The target is the molecular chaperone GrpE from Gammaproteobacteria.

Target sequence: MQPQTKQEIKVPKMYLTILNHLYEIERKVGDLDEFKKITRNIEKIKNAFLLEDGNEISYEDPMGQKFDETRLDLEAHIVGTNTENLEVIDVVKPIIRVKNQLLGRSYVVQRGIVSVESK

Starting nanobody, numbered sequentially along the chain: QVQLVESGGGLVRPGGSLRLSCAASGSTFSIRIMGWYRQAPGKQRELVARILSSGKTTYADSVKGRFTISRDNAKNAVYLQMNSLKPEDTAVYYCNALAYEETFISYWGQGTQVTVSS

Predicted starting complex, target first:
Amino acid sequence: MQPQTKQEIKVPKMYLTILNHLYEIERKVGDLDEFKKITRNIEKIKNAFLLEDGNEISYEDPMGQKFDETRLDLEAHIVGTNTENLEVIDVVKPIIRVKNQLLGRSYVVQRGIVSVESK
Amino acid sequence: QVQLVESGGGLVRPGGSLRLSCAASGSTFSIRIMGWYRQAPGKQRELVARILSSGKTTYADSVKGRFTISRDNAKNAVYLQMNSLKPEDTAVYYCNALAYEETFISYWGQGTQVTVSS
């Protein structure tokens, strides 16, 4: 019964804003080995985002993943004319997903916004 | 919105060099990929070189080893160093920027003529 009650977990808009900015920070820090300690603090903040009823929300980095029409968790812009063996080369926004391990459910609340190119 | 202004084109002898510049203004924070395309008379516009926000570059096979794309993030500019120029490099060169502002948007400059002739 997902019907009229919309038993979906509400996701505060501020969570999406913070998760998107945290992703950007993680990418920038991760490129600088000298800031490895900061990466651990980022991971702790990322893992502190909890919702009701055992639901968790987090971002996922699709960089370097394969892309085809089965990827409903991505919105992709194809760079170039070759459409075979597409791979993510640029990530504008990460995938943000709500997961409930107890119920074995997950759903996408933000599709990753990416550019893809044939490898 | 993004505006692109190219400069640095001209007439050069075979084997010579030119450096093209493209200055971006406006909502430049939204730019993800910048690059150069060229179009010779009667031909389709083709990729020459592009540089991603990650710094990764891509070159057309015909220019590999001769052309180098670079960027200056502080100036919001992209450059194309063209060495060992050949007559077949003659074309109008266009700066391009792929931006994301709620959707992907492609912006183009007005173009700058490069002519390689004896």

All structures and effects below are computed predictions, and real binding may differ.

The first mutant, R32H/I33V/E101S/S106E, is made on the starting design, our initial reference. Binder R32, in CDR1, forms a salt bridge with target D90, hydrogen-bonds to the V91 backbone and rests against V92. Binder I33 grazes target V79 and S115, while E101 and S106 make no stable contact. Think of this set as a large downgrade to predicted binding. No reliable pose emerges. Histidine is shorter than arginine and mostly uncharged, so losing the salt bridge may contribute.

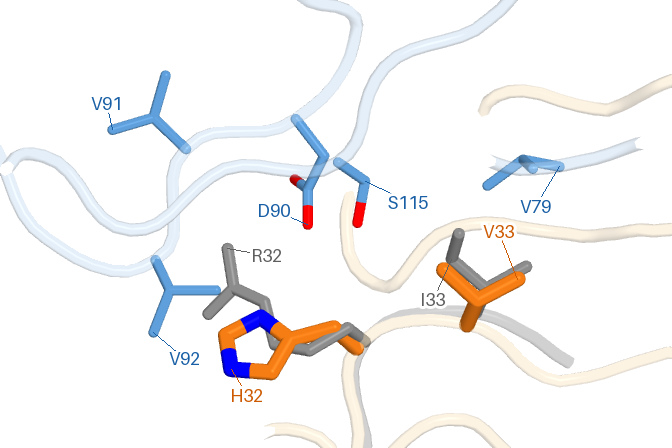
R32H and I33V near target V79, D90, V91 and V92, with old side chains gray, new ones orange and target residues blue. These views use one predicted model apiece and draw its polar contacts as dashes; the text goes by what most predictions agree on, which may be fewer bonds.

R50E/L52A/L98G/F104L alters CDR2 and CDR3. Binder R50 pairs with target E117 and touches V79, L52 lies against target I89, and L98 against H77. Binder F104 nestles among target H77, V92, I113 and V114. The predicted effect on binding is strongly unfavorable. The model cannot place this mutant with confidence. Glutamate would face a like charge at E117, and the other substitutions all remove nonpolar surface.

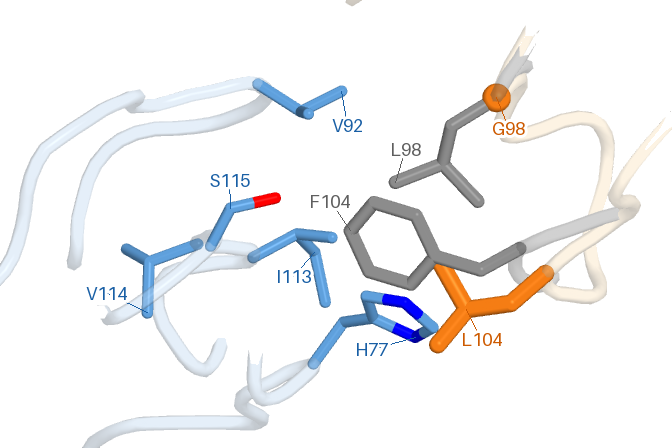
F104L and L98G overlaid on the reference pose, near target H77, V92, I113 and V114.

R32P/S53G/L98R/Y100H replaces the arginine bridging to target D90, a serine skimming that same aspartate, the leucine on target H77 and a CDR3 tyrosine covering target V92 and I113. With these substitutions, predicted affinity drops sharply. The pose is again uncertain. Proline cannot form the salt bridge, and arginine and histidine bring polarity to nonpolar contacts, so several causes are plausible.

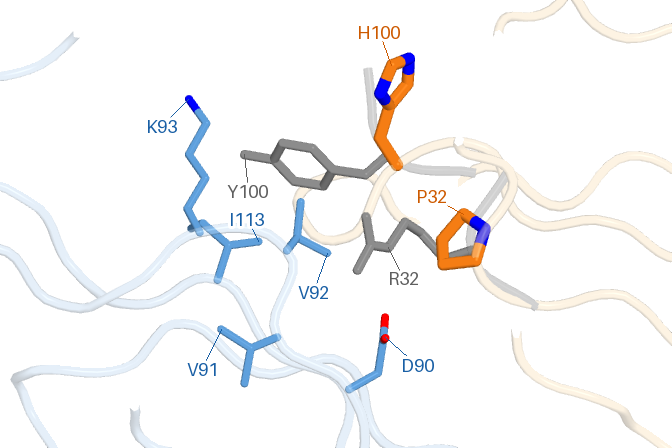
Y100H and R32P overlaid on the reference pose, near target D90, V91, V92 and I113.

R32K/R50L/S53A/F104P changes the binder arginines paired with target D90 and E117, the serine near D90 and the phenylalanine beside target I113 and V114. For this mutant, modelled binding is far lower. No dependable complex forms. Lysine keeps the charge at 32, but leucine cannot pair with E117, and proline probably both leaves a gap and constrains the CDR3 backbone.

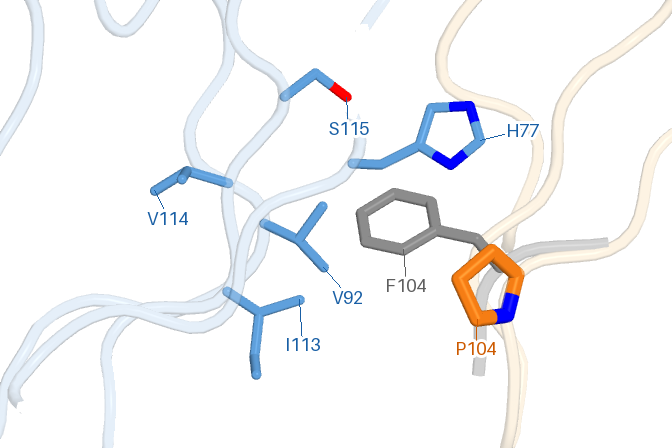
F104P overlaid on the reference pose, near target H77, V92, I113 and V114.

T28I/R32H/E101S/I105V combines three positions that have no stable target contact with R32, the partner of target D90, V91 and V92. Per the model, it probably impairs recognition of the target. Binder H32 still touches V92, but the salt bridge and backbone hydrogen bond are gone, and binder R50 loses contact with target V79. The other new residues stay clear of the target, which suggests that arginine's charge and reach matter at 32.

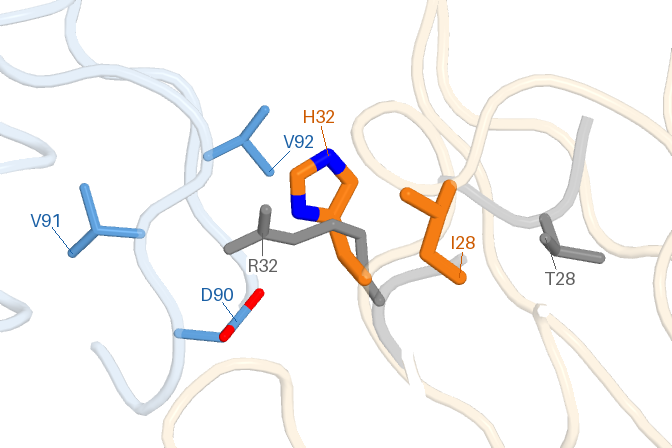
R32H and T28I, with target D90, V91 and V92.

R50Q/Y100V/F104E replaces the binder's partner for target E117 and both aromatic rings lying on target V92 and I113. Think of it as a major downgrade to expected binding. The model finds no convincing pose. Glutamine lacks the positive charge, valine covers less surface than tyrosine, and burying glutamate against nonpolar side chains is likely to be costly.

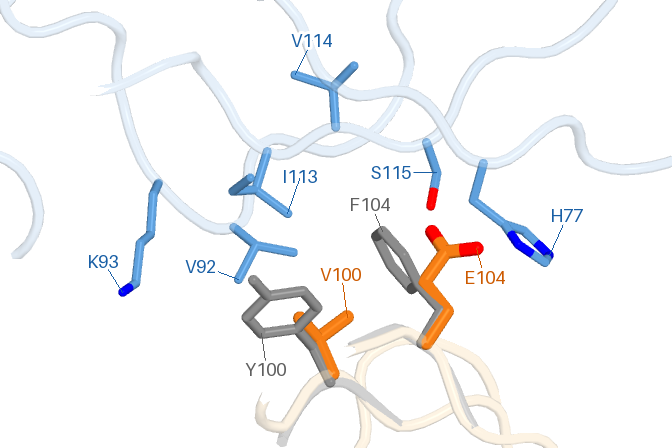
F104E and Y100V overlaid on the reference pose, near target H77, V92, I113 and V114.

R32K/I33V/L98M/Y100L changes the binder residues that meet target D90, V79, H77 and I113, respectively. Its computed effect on binding is very unfavorable. The placement is too uncertain to read contacts from. Each substitution keeps a broadly similar character, so shape may matter too: lysine lacks arginine's flat, hydrogen-bonding head, and leucine lacks tyrosine's ring.

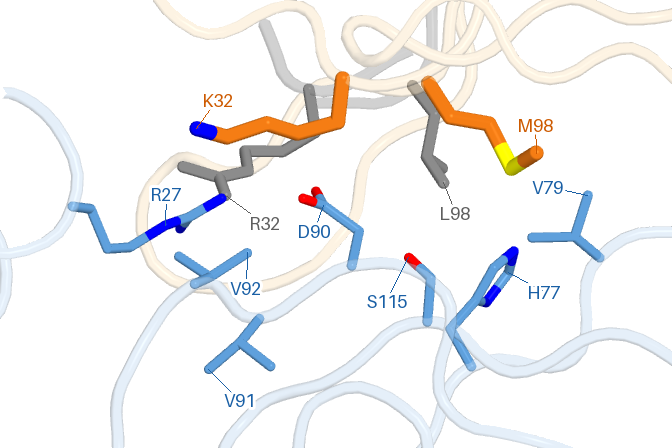
R32K and L98M near target H77, V79, D90, V91 and V92.

I33L/Y100F alters the isoleucine brushing target V79 and S115 and the tyrosine on target V92 and I113. In this case, affinity will probably stay about where it is, according to the model. Binder F100 keeps the tyrosine's packing, and L33 still brushes V79. Binder R32 now also packs against target D90, while R50 loses V79. The ring at 100 appears to do the work without its hydroxyl. The starting design remains the reference.

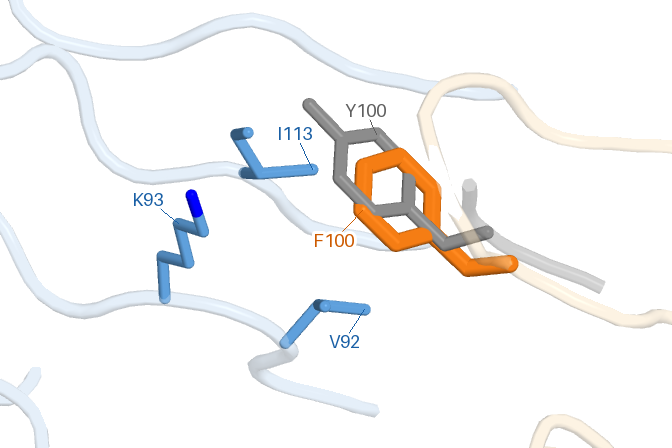
Y100F with target V92, K93 and I113.

Y100K/F104Y changes both rings on target V92 and I113, including the one that also reaches H77 and V114. For this pair, predicted binding is much lower. There is no trustworthy pose. Lysine puts a charge on a nonpolar patch, and the added hydroxyl at 104 may be hard to accommodate, but the two effects cannot be separated.

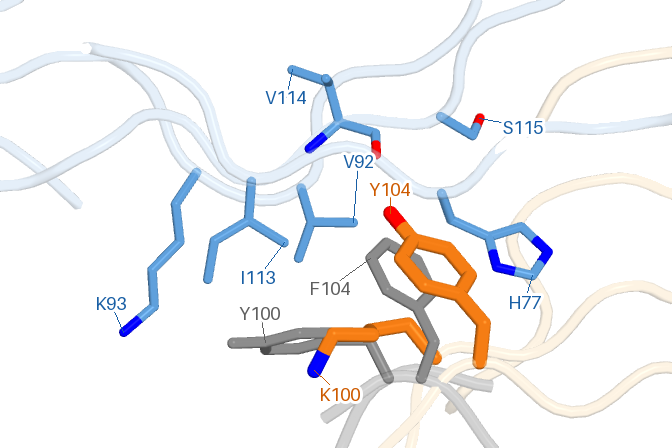
F104Y and Y100K near target H77, V92, I113 and V114.

S54D/K56R/S106Y changes two CDR2 residues and one in CDR3, none in stable contact with the target. Per the model, this probably enhances recognition, and the mutant becomes the reference. Binder R56 hydrogen-bonds to the backbone of target I89, and Y106 both lies against and hydrogen-bonds to target H77. Binder R32 adds packing against D90, while D54 finds no steady partner. The larger side chains at 56 and 106 plausibly extend the interface, though neither is tested alone.

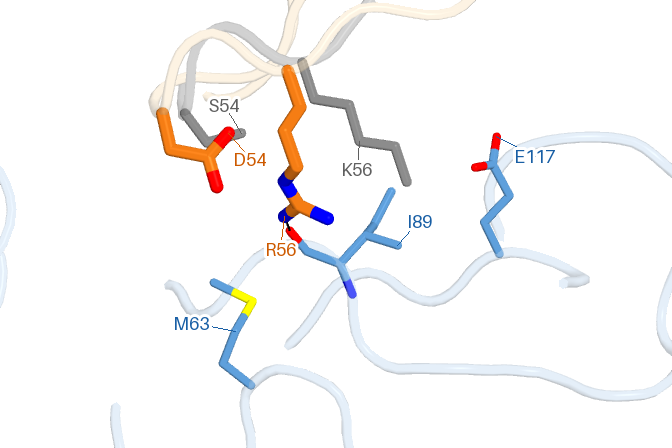
K56R and S54D near target M63, I89 and E117.

M34T/S53R/E101I/T103G comes next. Of the old binder residues, only S53 touches the target, lightly, at D90. Think of this set as an upgrade to predicted binding. All four substitutions carry into the new reference. Binder R53 only skims D90 and the others make no lasting contact, so the contacts do not explain the gain. A more positive charge near the target's acidic residues is one possibility.

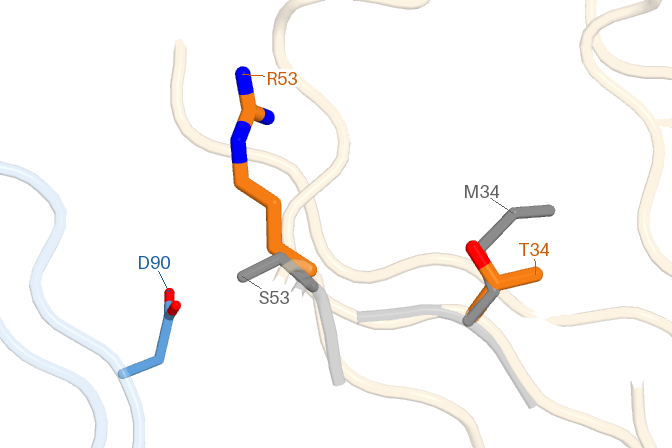
S53R and M34T, with target D90.

I33L/Y100S/Y106R replaces the isoleucine now grazing target V79 and I89, the tyrosine on V92 and I113, and the tyrosine on H77. The expected effect on binding is strongly unfavorable. No clear pose is found. Since I33L was tolerated alongside Y100F, removal of the two rings is the likelier cause.

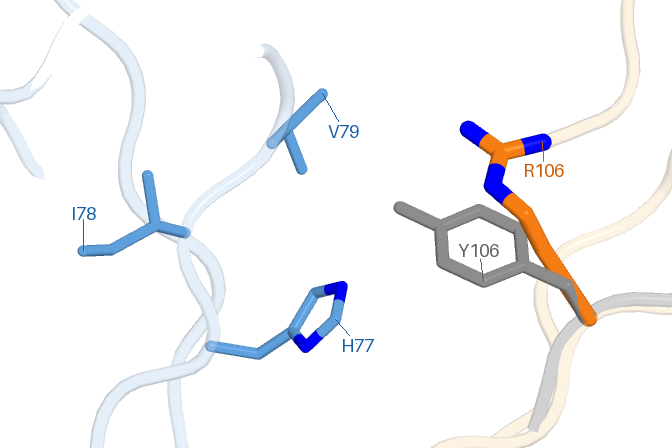
Y106R overlaid on the reference pose, near target H77, I78 and V79.

I33M/D54K/R56P/Y100L changes binder I33 and D54, which lightly touch target V79/I89 and M63 respectively, along with R56 on the I89 backbone and Y100 on V92 and I113. With this combination, modelled affinity falls steeply. Binder M33 packs against V79 and K54 grazes target R27, but P56 loses the hydrogen bond and L100 keeps only V92. Binder F104 also loses target V92 and V114, suggesting that the ring at 100 may help seat its neighbor.

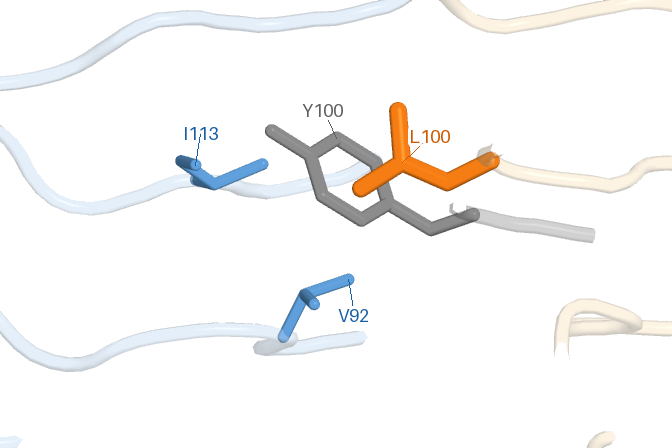
Y100L with target V92 and I113.

S30G/I105S alters a CDR1 residue and a CDR3 residue, neither with a stable target contact. For this mutant, predicted binding is higher, and it becomes the reference. Neither new residue engages the target, so contacts offer no explanation. An effect on loop conformation is possible.

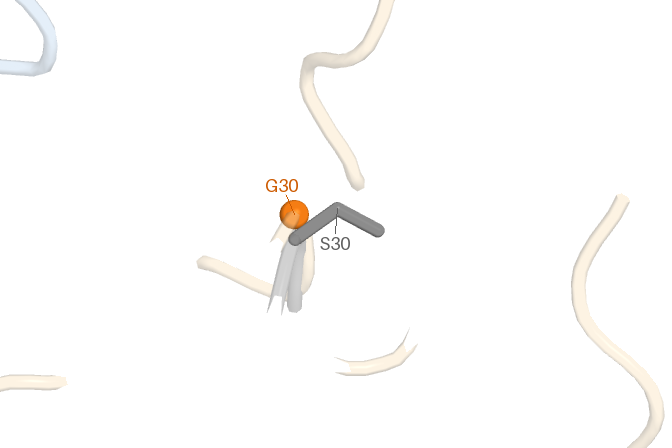
S30G, with no target residue close enough to be drawn.

R50S/F104L replaces the arginine paired with target E117 and the ring among target H77, V92, I113 and V114. Per the model, it probably impairs recognition severely. Binder S50 only brushes V79 and E117. Binder L104 gains a backbone hydrogen bond to H77 and keeps most of its packing, but loses V114, and Y106 loses its hydrogen bond to H77. Binder framework residues Y37 and L47 now meet target G80, suggesting a shifted pose whose new contacts do not make up for the lost salt bridge and ring.

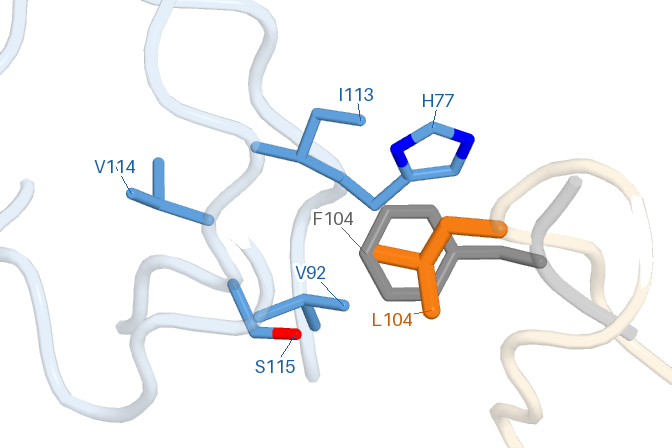
F104L with target H77, V92, I113 and V114.

L98I/Y106T changes two binder residues lying against target H77, of which the tyrosine also hydrogen-bonds to it. Think of the pair as a downgrade to predicted binding. Binder I98 keeps H77 and adds target V79, but T106 scarcely reaches H77, and binder L52 loses target I89. Threonine keeps a hydroxyl but is probably too short to stand in for tyrosine.

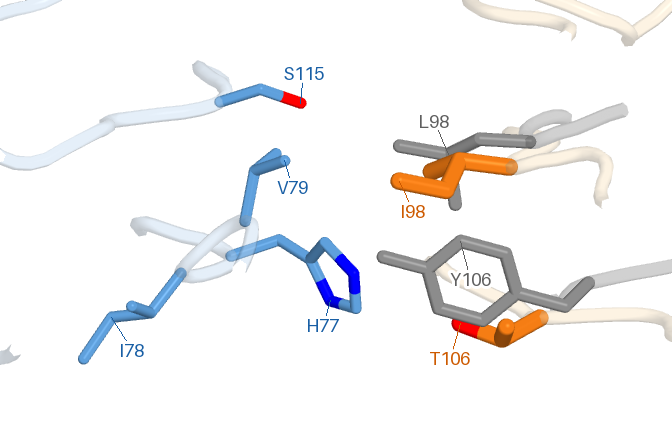
L98I and Y106T near target H77, I78, V79 and S115.

The best design overall is the last reference, carrying S30G/M34T/S53R/S54D/K56R/E101I/T103G/I105S/S106Y. Its predicted binding is far better than that of the starting design, and its interface is modelled with confidence.

Final sequence: QVQLVESGGGLVRPGGSLRLSCAASGSTFGIRITGWYRQAPGKQRELVARILRDGRTTYADSVKGRFTISRDNAKNAVYLQMNSLKPEDTAVYYCNALAYIEGFSYYWGQGTQVTVSS

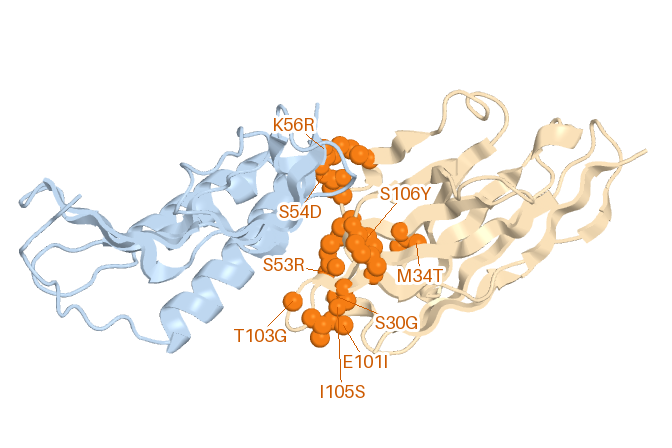
The whole final complex, with the target pale blue, the binder pale orange and side chains that differ from the start as orange spheres.

Against this target, the predictions favor a binder that covers a largely nonpolar patch on the strands and meets the nearby acidic residues with arginines. Target V92 and I113 suit an aromatic ring at binder 100, either tyrosine or phenylalanine, and phenylalanine at 104, which also reaches H77 and V114. Leucines at binder 52 and 98 cover target I89 and H77. Arginine at 32 pairs with target D90 and bonds to the V91 backbone, and arginine at 50 pairs with E117. At the edges, the predictions favor arginine at 56 for the I89 backbone and tyrosine at 106 for H77.

They disfavor mutants that replace the arginines at 32 or 50, put nonaromatic residues at 100, 104 or a tyrosine-bearing 106, or place charges on the nonpolar patch. Positions with little or no target contact, such as binder 30, 34, 53, 101, 103 and 105, leave more room for change. Because substitutions were always made in groups, each single-position preference remains an inference.